User: The target is a SUF system NifU family Fe-S cluster assembly protein from Gemmatimonadota. Its site combines helical surfaces with nearby cysteine-bearing loops, and the binder is a 68-residue minibinder.

Target sequence: MAGMDEMYQTLIIEHDRSPRNFKRLDAPTHHAEGRNPLCGDEVSLDLVVDAEGRITDVGFQGQGCAVSRASSSMMTTAIKGKTIPEAMALFDGFHAMLTGQPGDLDGLGKLVAFKGLSVYPMRVKCATMVWHVLKEALNPGT

Starting binder: SRERRREIFSELFNAVLAFPPRQPMSKDEMRALAARLAADDPEYRAKVERVLARHRGPDLEFFYDLLQ

Modelled complex:
């Protein structure tokens, strides 16, 4: 059963230590914030979405556990350059993977590094919070 | 051995993940776990203790330093 293997542990360590896109954007078109009261994690997400619906820039800030920071770093890397429907498809696949539902892992790329977290329910919440913030940011007018 | 040390590292890392985020593994709990897992490798056990002493707890900076 074991949880995460060593290769995925190394990815989590790297993204926590050197998070990608850890910044505010000067002129974001979309913004959302989230908090996980169970662990005290907080995250804010800035996006630039162009007129064609493509995410052209992304930044996040926050504080919390290493799993939350690594997930935020890897999410922001994965969604840059994607359309809103593509980013939402990534979220659906990631969430299915962590909750044990059927899904296609091939489209997740390096995000499969989090697969072993499914046996740690509190850590699943840490990993998914930023993705829920992404969904909130991308649904303008809801 | 190097292979056994990698297995011990992986078990230590996963044990940290099993603790609730608001009640993280303590340094004493890490020492006890390392003593059990590395019982036959006093050099590695000493390395774990030496690295742990430089950190407030067994967080990911601790694991990064332990890999070095």
């Amino acid at each position: 059963m074991a949880g995460m293997d060593e290769m995925y542990q190394t990815l989590i360590i790297e993204h926590d230590r050197s998070p990608r896109n850890f910044k505010r954007l000067d002129a974001p078109t979309h913004h959302a914030e989230g908090r996980n009261p169970l662990c005290g994690d907080e995250v804010s997400l800035d996006l630039v979405v162009d007129a064609e619906g493509r995410i052209t820039d992304v930044g996040f800030q926050g504080q919390g556990c290493a799993v939350s920071r690594a997930s935020s770093s890897m999410m922001t890397t994965a969604i840059k350059g994607k359309t809103i429907p593509e980013a939402m498809a990534l979220f659906d696949g990631f969430h299915a993977m962590l909750t044990g539902q059927p899904g296609d892992l091939d489209g997740l790329g390096k995000l499969v590094a989090f697969k072993g977290l499914s046996v740690y329910p509190m850590r699943v919440k840490c990993a998914t919070m930023v993705w829920h913030v992404l969904k909130e940011a991308l649904n303008p007018g809801t | 051995s190097r292979e056994r040390r990698r297995e011990i590292f992986s078990e230590l890392f996963n044990a940290v993940l099993a603790f609730p985020p608001r009640q993280p593994m303590s340094k004493d709990e890490m020492r006890a776990l390392a003593a059990r897992l590395a019982a036959d490798d006093p050099e590695y056990r000493a390395k774990v203790e030496r690295v742990l002493a430089r950190h407030r707890g067994p967080d990911l900076e601790f694991f990064y330093d332990l890999l070095q």

How do they meet?

Model: The binder uses helix 1, the following loop and helix 4. Its hydrophobic side chains gather around target I12 and I13, while the loop lies against target C39, M122 and R123. Every structure and binding outcome here is computed, and none is measured.

User: Round 1 is F19→Q/L67→R. Binder F19, in the loop, makes a backbone hydrogen bond to target R123, and L67, on helix 4, grazes target I13. What is the net effect on binding?

Model: A predicted net gain, so both edits carry forward. Q19 keeps the backbone bond, while R67 hydrogen-bonds to target T10 and forms a salt bridge with target E14. Arginine may suit these polar neighbours better, though neither edit is tested alone.

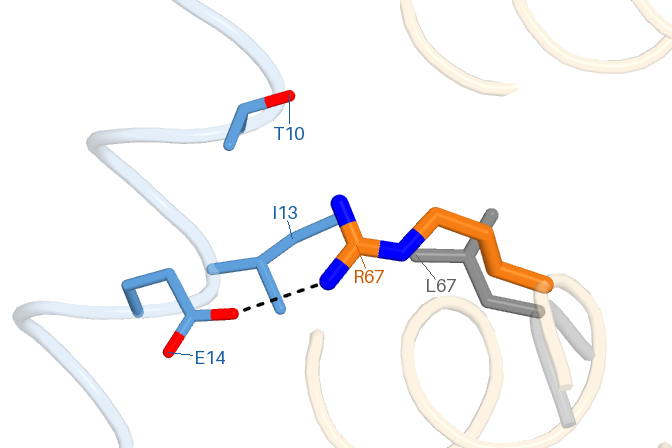
L67→R beside target T10, I13 and E14, with the old side chain gray, the new one orange and target residues blue. In every panel, a dashed line is a polar contact in that particular model; the text goes by what most predictions agree on, which may be fewer bonds.

User: Round 2 is L60→F. Binder L60, on helix 4, rests against target I12, I13, D16 and A66. Does the variant bind more tightly than the best design so far?

Model: No, about as tightly in the prediction, so L60 stays. F60 touches target I12 and A66 but loses the other contacts, suggesting that extra bulk adds little here.

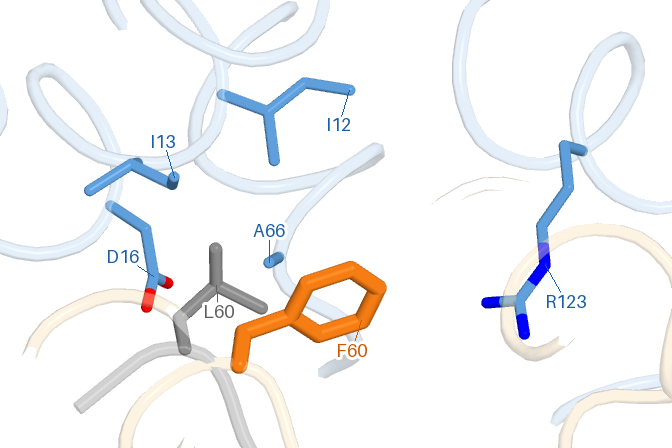
L60→F among target I12, I13, D16, A66 and R123.

User: Round 3 is P21→Y/Y64→Q. Binder P21, in the loop, sits against target C39 and M122, and Y64, on helix 4, against target I13 and R17. Does the pair help, hurt or make no difference?

Model: It is predicted to hurt badly and is dropped. No reliable bound arrangement emerges. Losing proline's rigidity could unsettle the loop, and glutamine could cover target I13 less well, but the effects cannot be separated.

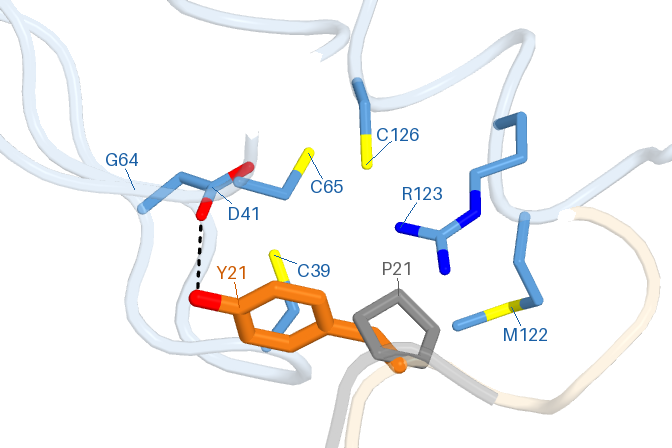
P21→Y near target C39, C65, M122, R123 and C126.

User: Round 4 is Q19→R/R22→A, both in the loop. Binder Q19 has its backbone bond to target R123, while R22 hydrogen-bonds to the backbone of target L38 and touches target C39. Does binding get better or worse?

Model: Worse, the prediction says, so neither is kept. R19 preserves the backbone bond, but A22 makes no lasting contact. Alanine's short reach may be responsible, as may the new positive charge near target R123.

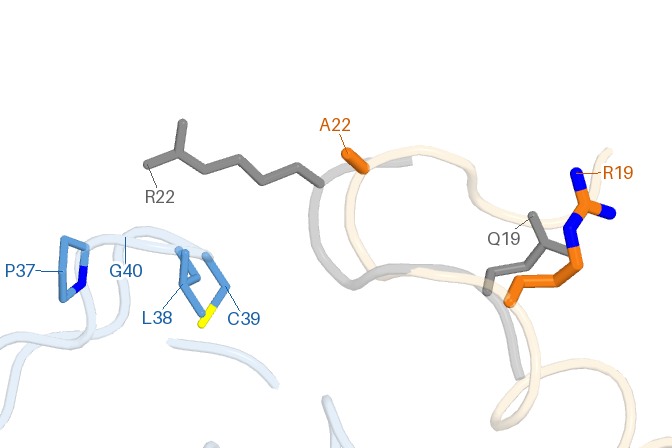
Q19→R/R22→A with target P37, L38, C39 and G40.

User: Round 5 is S10→Y/F13→S, on helix 1. Binder S10 hydrogen-bonds to target Q9, and F13 lies across target Q9, I12 and I13. Would this mature affinity?

Model: No, predicted affinity erodes sharply, and the pair is discarded. The binder has no dependable placement. Serine probably leaves the isoleucines poorly covered, and tyrosine may crowd the space beside target Q9.

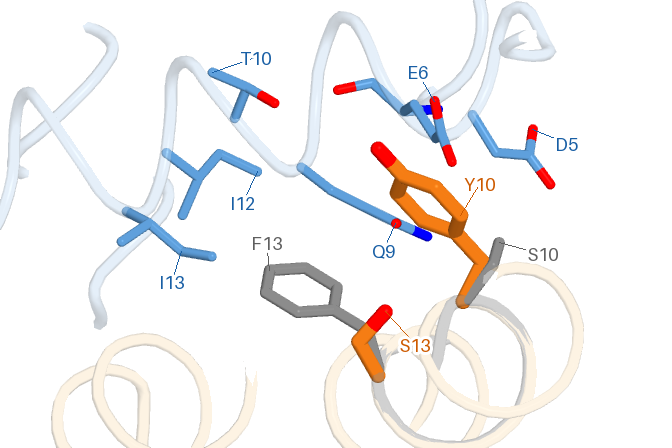
S10→Y/F13→S overlaid on the earlier pose, beside target Q9, I12 and I13.

User: Round 6 is F13→W alone, changing the binder ring that covers target Q9, I12 and I13. What is the net effect?

Model: A net gain in modelled binding, and W13 joins the best design so far. It touches the same residues, so its broader ring probably covers them more fully. Elsewhere some hydrogen bonds disappear, while binder L17 gains contact with target L117 and binder N14 a backbone bond to target Y120.

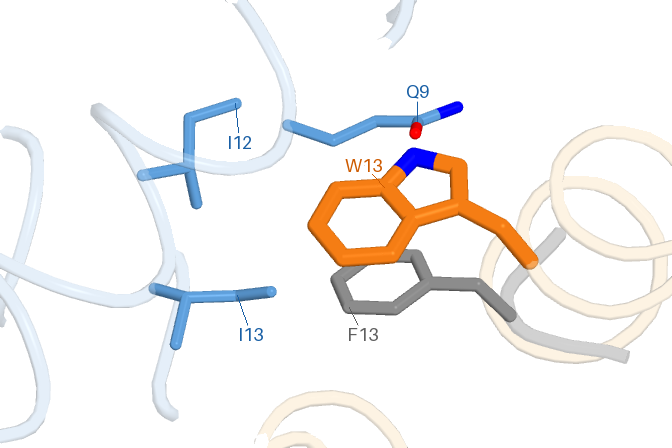
F13→W against target Q9, I12 and I13.

User: Round 7 is F9→H/F63→Y. Binder F9, on helix 1, leans on target Q9, and F63, on helix 4, only brushes target I13. Is binding tighter?

Model: No, it is predicted to be far weaker, so both phenylalanines stay. H9 has no stable contact, although Y63 hydrogen-bonds to target Q9 and touches target I13. Binder S10 loses its own bond to that glutamine. Added polarity may disturb the hydrophobic cluster, with the new hydroxyl perhaps competing with the serine.

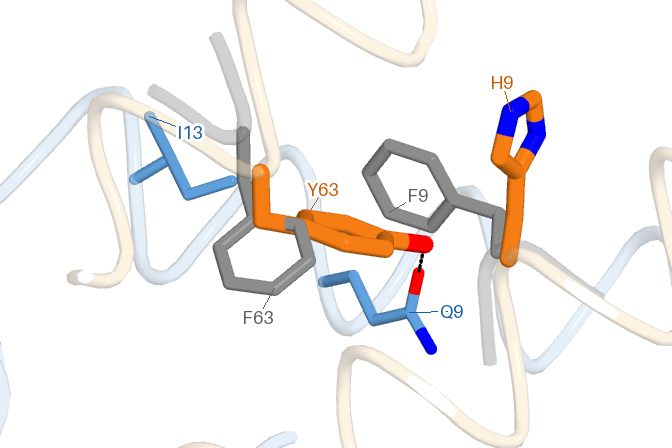
F9→H/F63→Y beside target Q9 and I13.

User: Round 8 is E61→Q. Binder E61, on helix 4, lies against target R17 in a salt bridge. Helpful, harmful or neutral?

Model: Neutral in the prediction, so E61 remains. Q61 still touches target R17 and hydrogen-bonds to it, which suggests an uncharged polar partner can stand in for the acid.

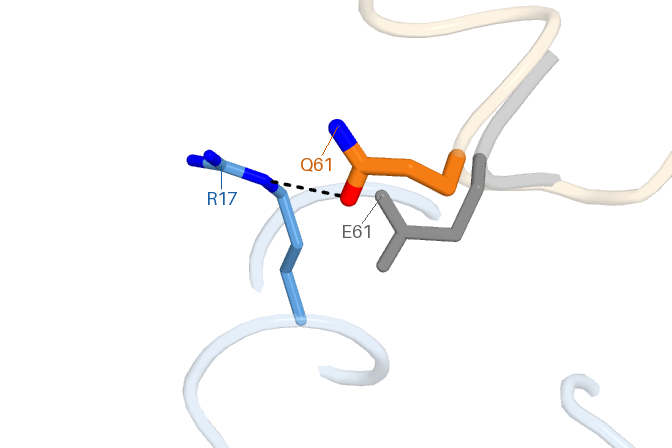
E61→Q next to target R17.

User: Round 9 is S10→Y/R67→L. Binder S10 hydrogen-bonds to target Q9. In the best design so far, R67 does too, and its salt bridge is now with target E6. Better or worse?

Model: Far worse, as computed, and neither edit is kept. No trustworthy complex forms. Leucine cannot make arginine's polar bonds, and tyrosine may again be too bulky, though S10→Y has not been tested alone.

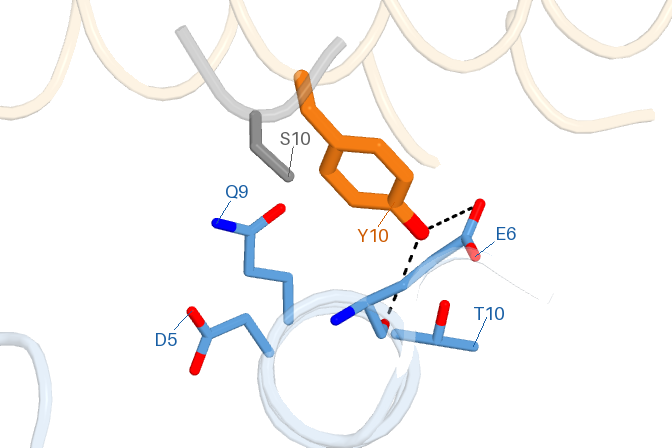
S10→Y near target D5, E6, Q9 and T10.

User: Round 10 is W13→Y/P21→Y. Binder W13 covers target Q9, I12 and I13, while P21 nestles against target C39, M122 and R123. Is this an affinity-maturing change?

Model: No, expected affinity falls steeply, and the pair is set aside. The binding geometry is too uncertain to read. Tyrosine might offer too little hydrophobic surface at binder position 13, fit poorly at 21, or both.

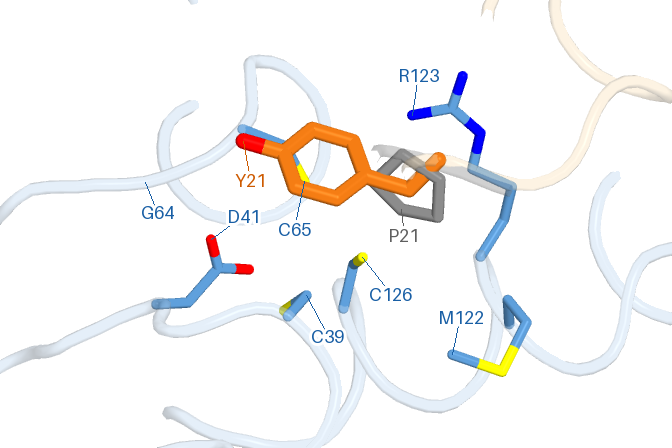
P21→Y with target C39, C65, M122, R123 and C126.

User: Round 11 is W13→F/E61→L. Binder W13 spans target Q9, I12 and I13, and E61 pairs with target R17. What is the net effect?

Model: A large net loss in predicted binding, so neither carries forward. F13 reaches the same residues, but the contacts gained in round 6 vanish, and L61 hardly meets target R17. Undoing the tryptophan probably costs something, and removing the arginine's polar partner may add to it.

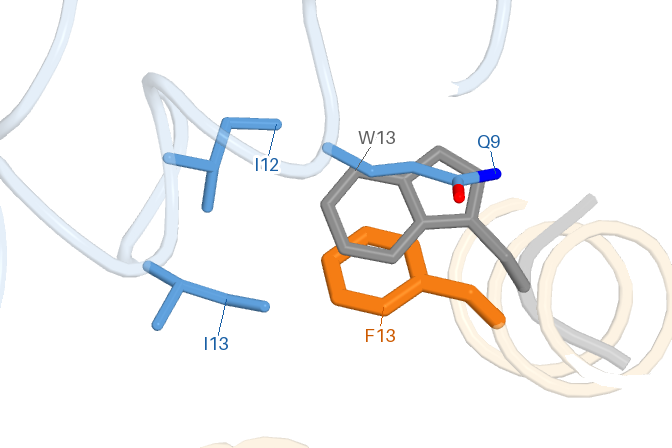
W13→F against target Q9, I12 and I13.

User: Round 12 is S10→R/L60→R. Binder S10 bonds to target Q9, and L60 now touches target I13, D16 and A66. Does this bind more tightly?

Model: No, less tightly as modelled, and it is dropped. R10 lies against target D5 and Q9 without serine's hydrogen bond. R60 forms a salt bridge with target D16 and bonds to the backbone of target G64 and C65, but also approaches target R69. That repulsion and the lost hydrophobic packing may outweigh the new bonds.

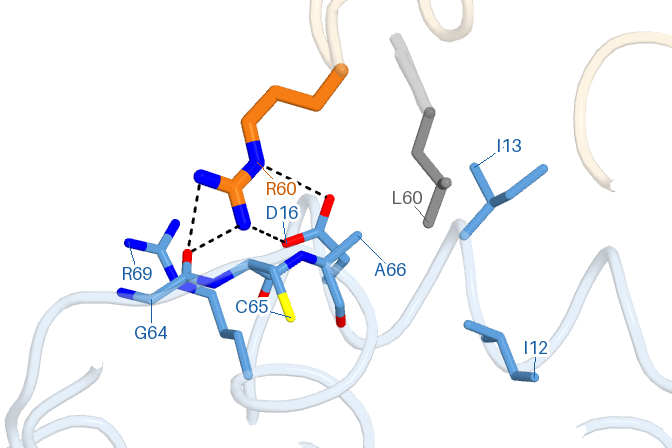
L60→R among target I13, D16, G64, C65, A66 and R69.

User: Round 13 is P21→M/L60→Y. Binder P21 meets target C39, M122 and R123, and L60 meets target I13, D16 and A66. How does it rate?

Model: It hurts predicted binding severely and is not kept. No convincing docked arrangement appears. Methionine lacks the ring that restrains proline's backbone, and tyrosine brings a hydroxyl to a largely nonpolar patch, so either could be responsible.

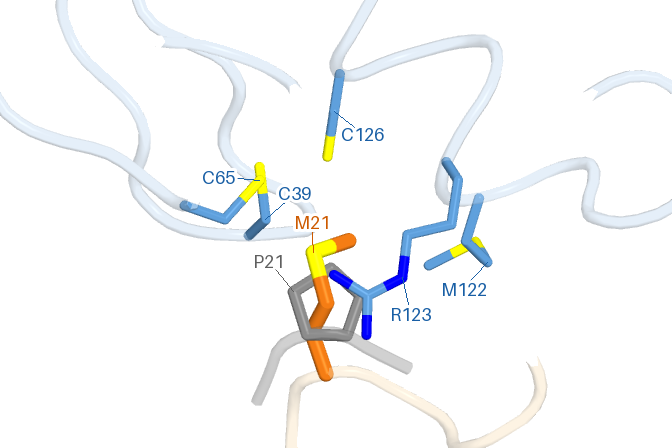
P21→M near target C39, C65, M122, R123 and C126.

User: Round 14 is W13→N, replacing the binder ring over target Q9, I12 and I13. Does binding improve or worsen?

Model: It is expected to worsen greatly, so W13 stays. This edit alone leaves the binder without a reliable placement, probably because small, polar asparagine cannot bury the isoleucines.

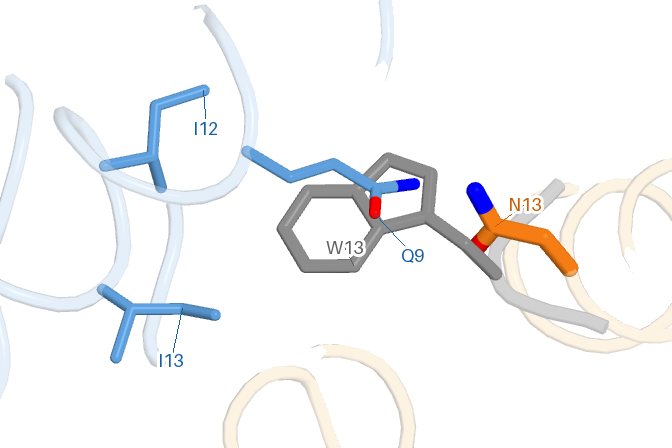
W13→N beside target Q9, I12 and I13.

User: Round 15 is N14→I/R22→I. Binder N14, on helix 1, makes a backbone bond to target Y120. Binder R22 lies along target L38 and C39, bonding to the latter's backbone. Does affinity mature?

Model: No, computed affinity erodes heavily, and both edits are dropped. I14 rests on target Y120, I22 just skims target L38, and binder L17 loses its packing against target L117 and R123. Isoleucine lacks arginine's reach and hydrogen-bonding groups, which may matter, but so may the disturbance along helix 1.

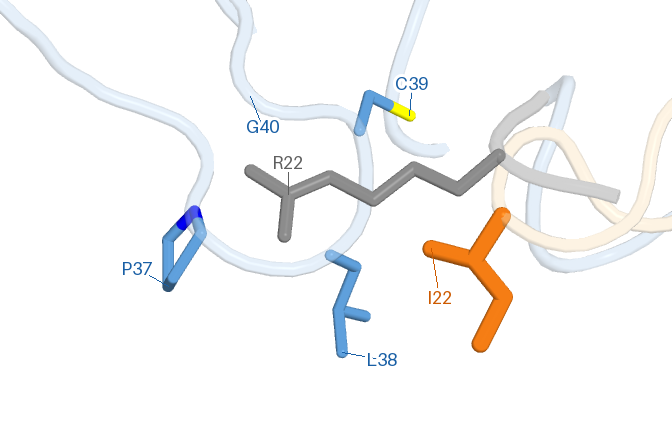
R22→I with target P37, L38, C39 and G40.

User: Round 16 is L60→F/E61→D. Binder L60 contacts target I13, D16 and A66, and E61 has its salt bridge to target R17. What is the net effect?

Model: A predicted net gain, and both carry forward. F60 keeps leucine's contacts and adds target I12, while D61 retains the salt bridge. L60→F was neutral in round 2, so the ring may fit better alongside W13 or the shorter acid, or aspartate may supply the gain itself.

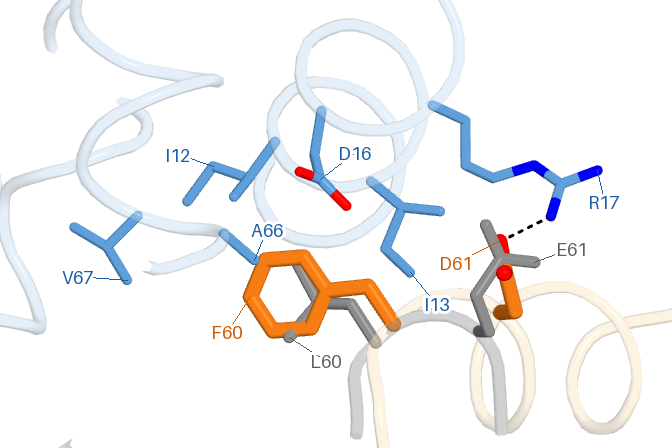
L60→F/E61→D among target I12, I13, D16, R17, A66 and V67.

User: Round 17 is R6→E. Binder R6, on helix 1, forms a salt bridge with target E6. Is binding tighter than in the best design so far?

Model: No, it is predicted to be much weaker, and R6 stays. No credible bound position emerges. The likely reason is that reversing the charge turns attraction to target E6 into repulsion.

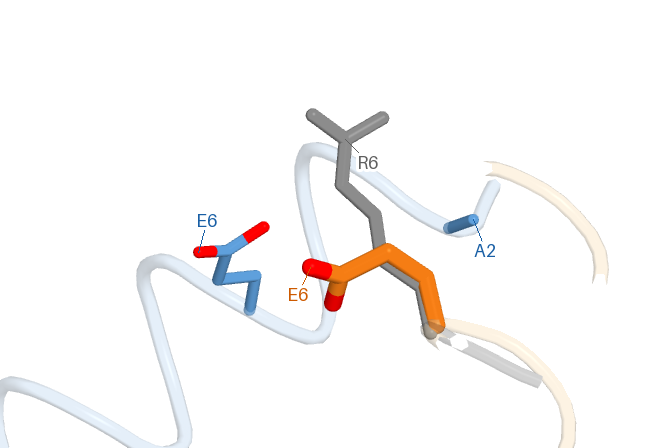
R6→E overlaid on the earlier pose, near target A2 and E6.

User: Which design is best overall?

Model: The one from round 16, carrying F13→W/F19→Q/L60→F/E61→D/L67→R. It is predicted to bind far better than the start, with a confidently modelled interface.

Final binder: SRERRREIFSELWNAVLAQPPRQPMSKDEMRALAARLAADDPEYRAKVERVLARHRGPDFDFFYDLRQ

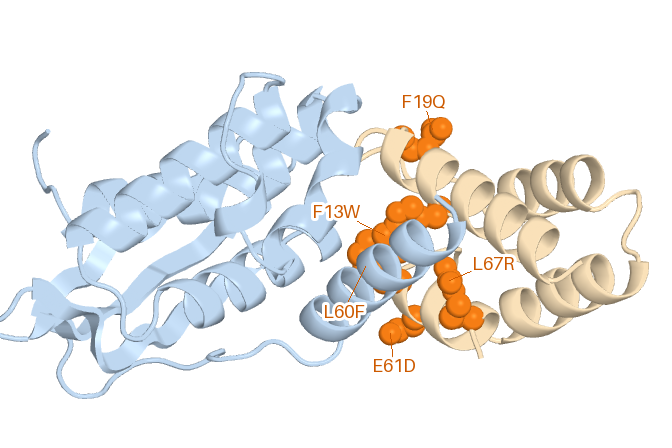
The final complex, with the target pale blue, the binder pale orange and side chains that differ from the start as orange spheres.

User: What does this target want from a binder?

Model: The predictions favor broad hydrophobic cover over target I12 and I13. The clearest case is binder position 13, where tryptophan beats phenylalanine and asparagine does very poorly. Phenylalanine or leucine at 60 and tyrosine at 64 complete that cover.

Around it, they favor complementary polar groups: arginine at binder positions 6 and 67 facing target E6, serine at 10 for target Q9, and an acid or glutamine at 61 for target R17. Farther along, binder L17 lies against target L117 and Y120, backbone bonds hold target R123, and binder P21 and R22 meet target C39.

They disfavor an acid at binder position 6 and a small polar residue at 13. Bulk at 10, arginine or tyrosine at 60, leucine at 61, more polar rings at 9 and 63, and replacing P21 or R22 also look best avoided, though that evidence comes only from paired edits.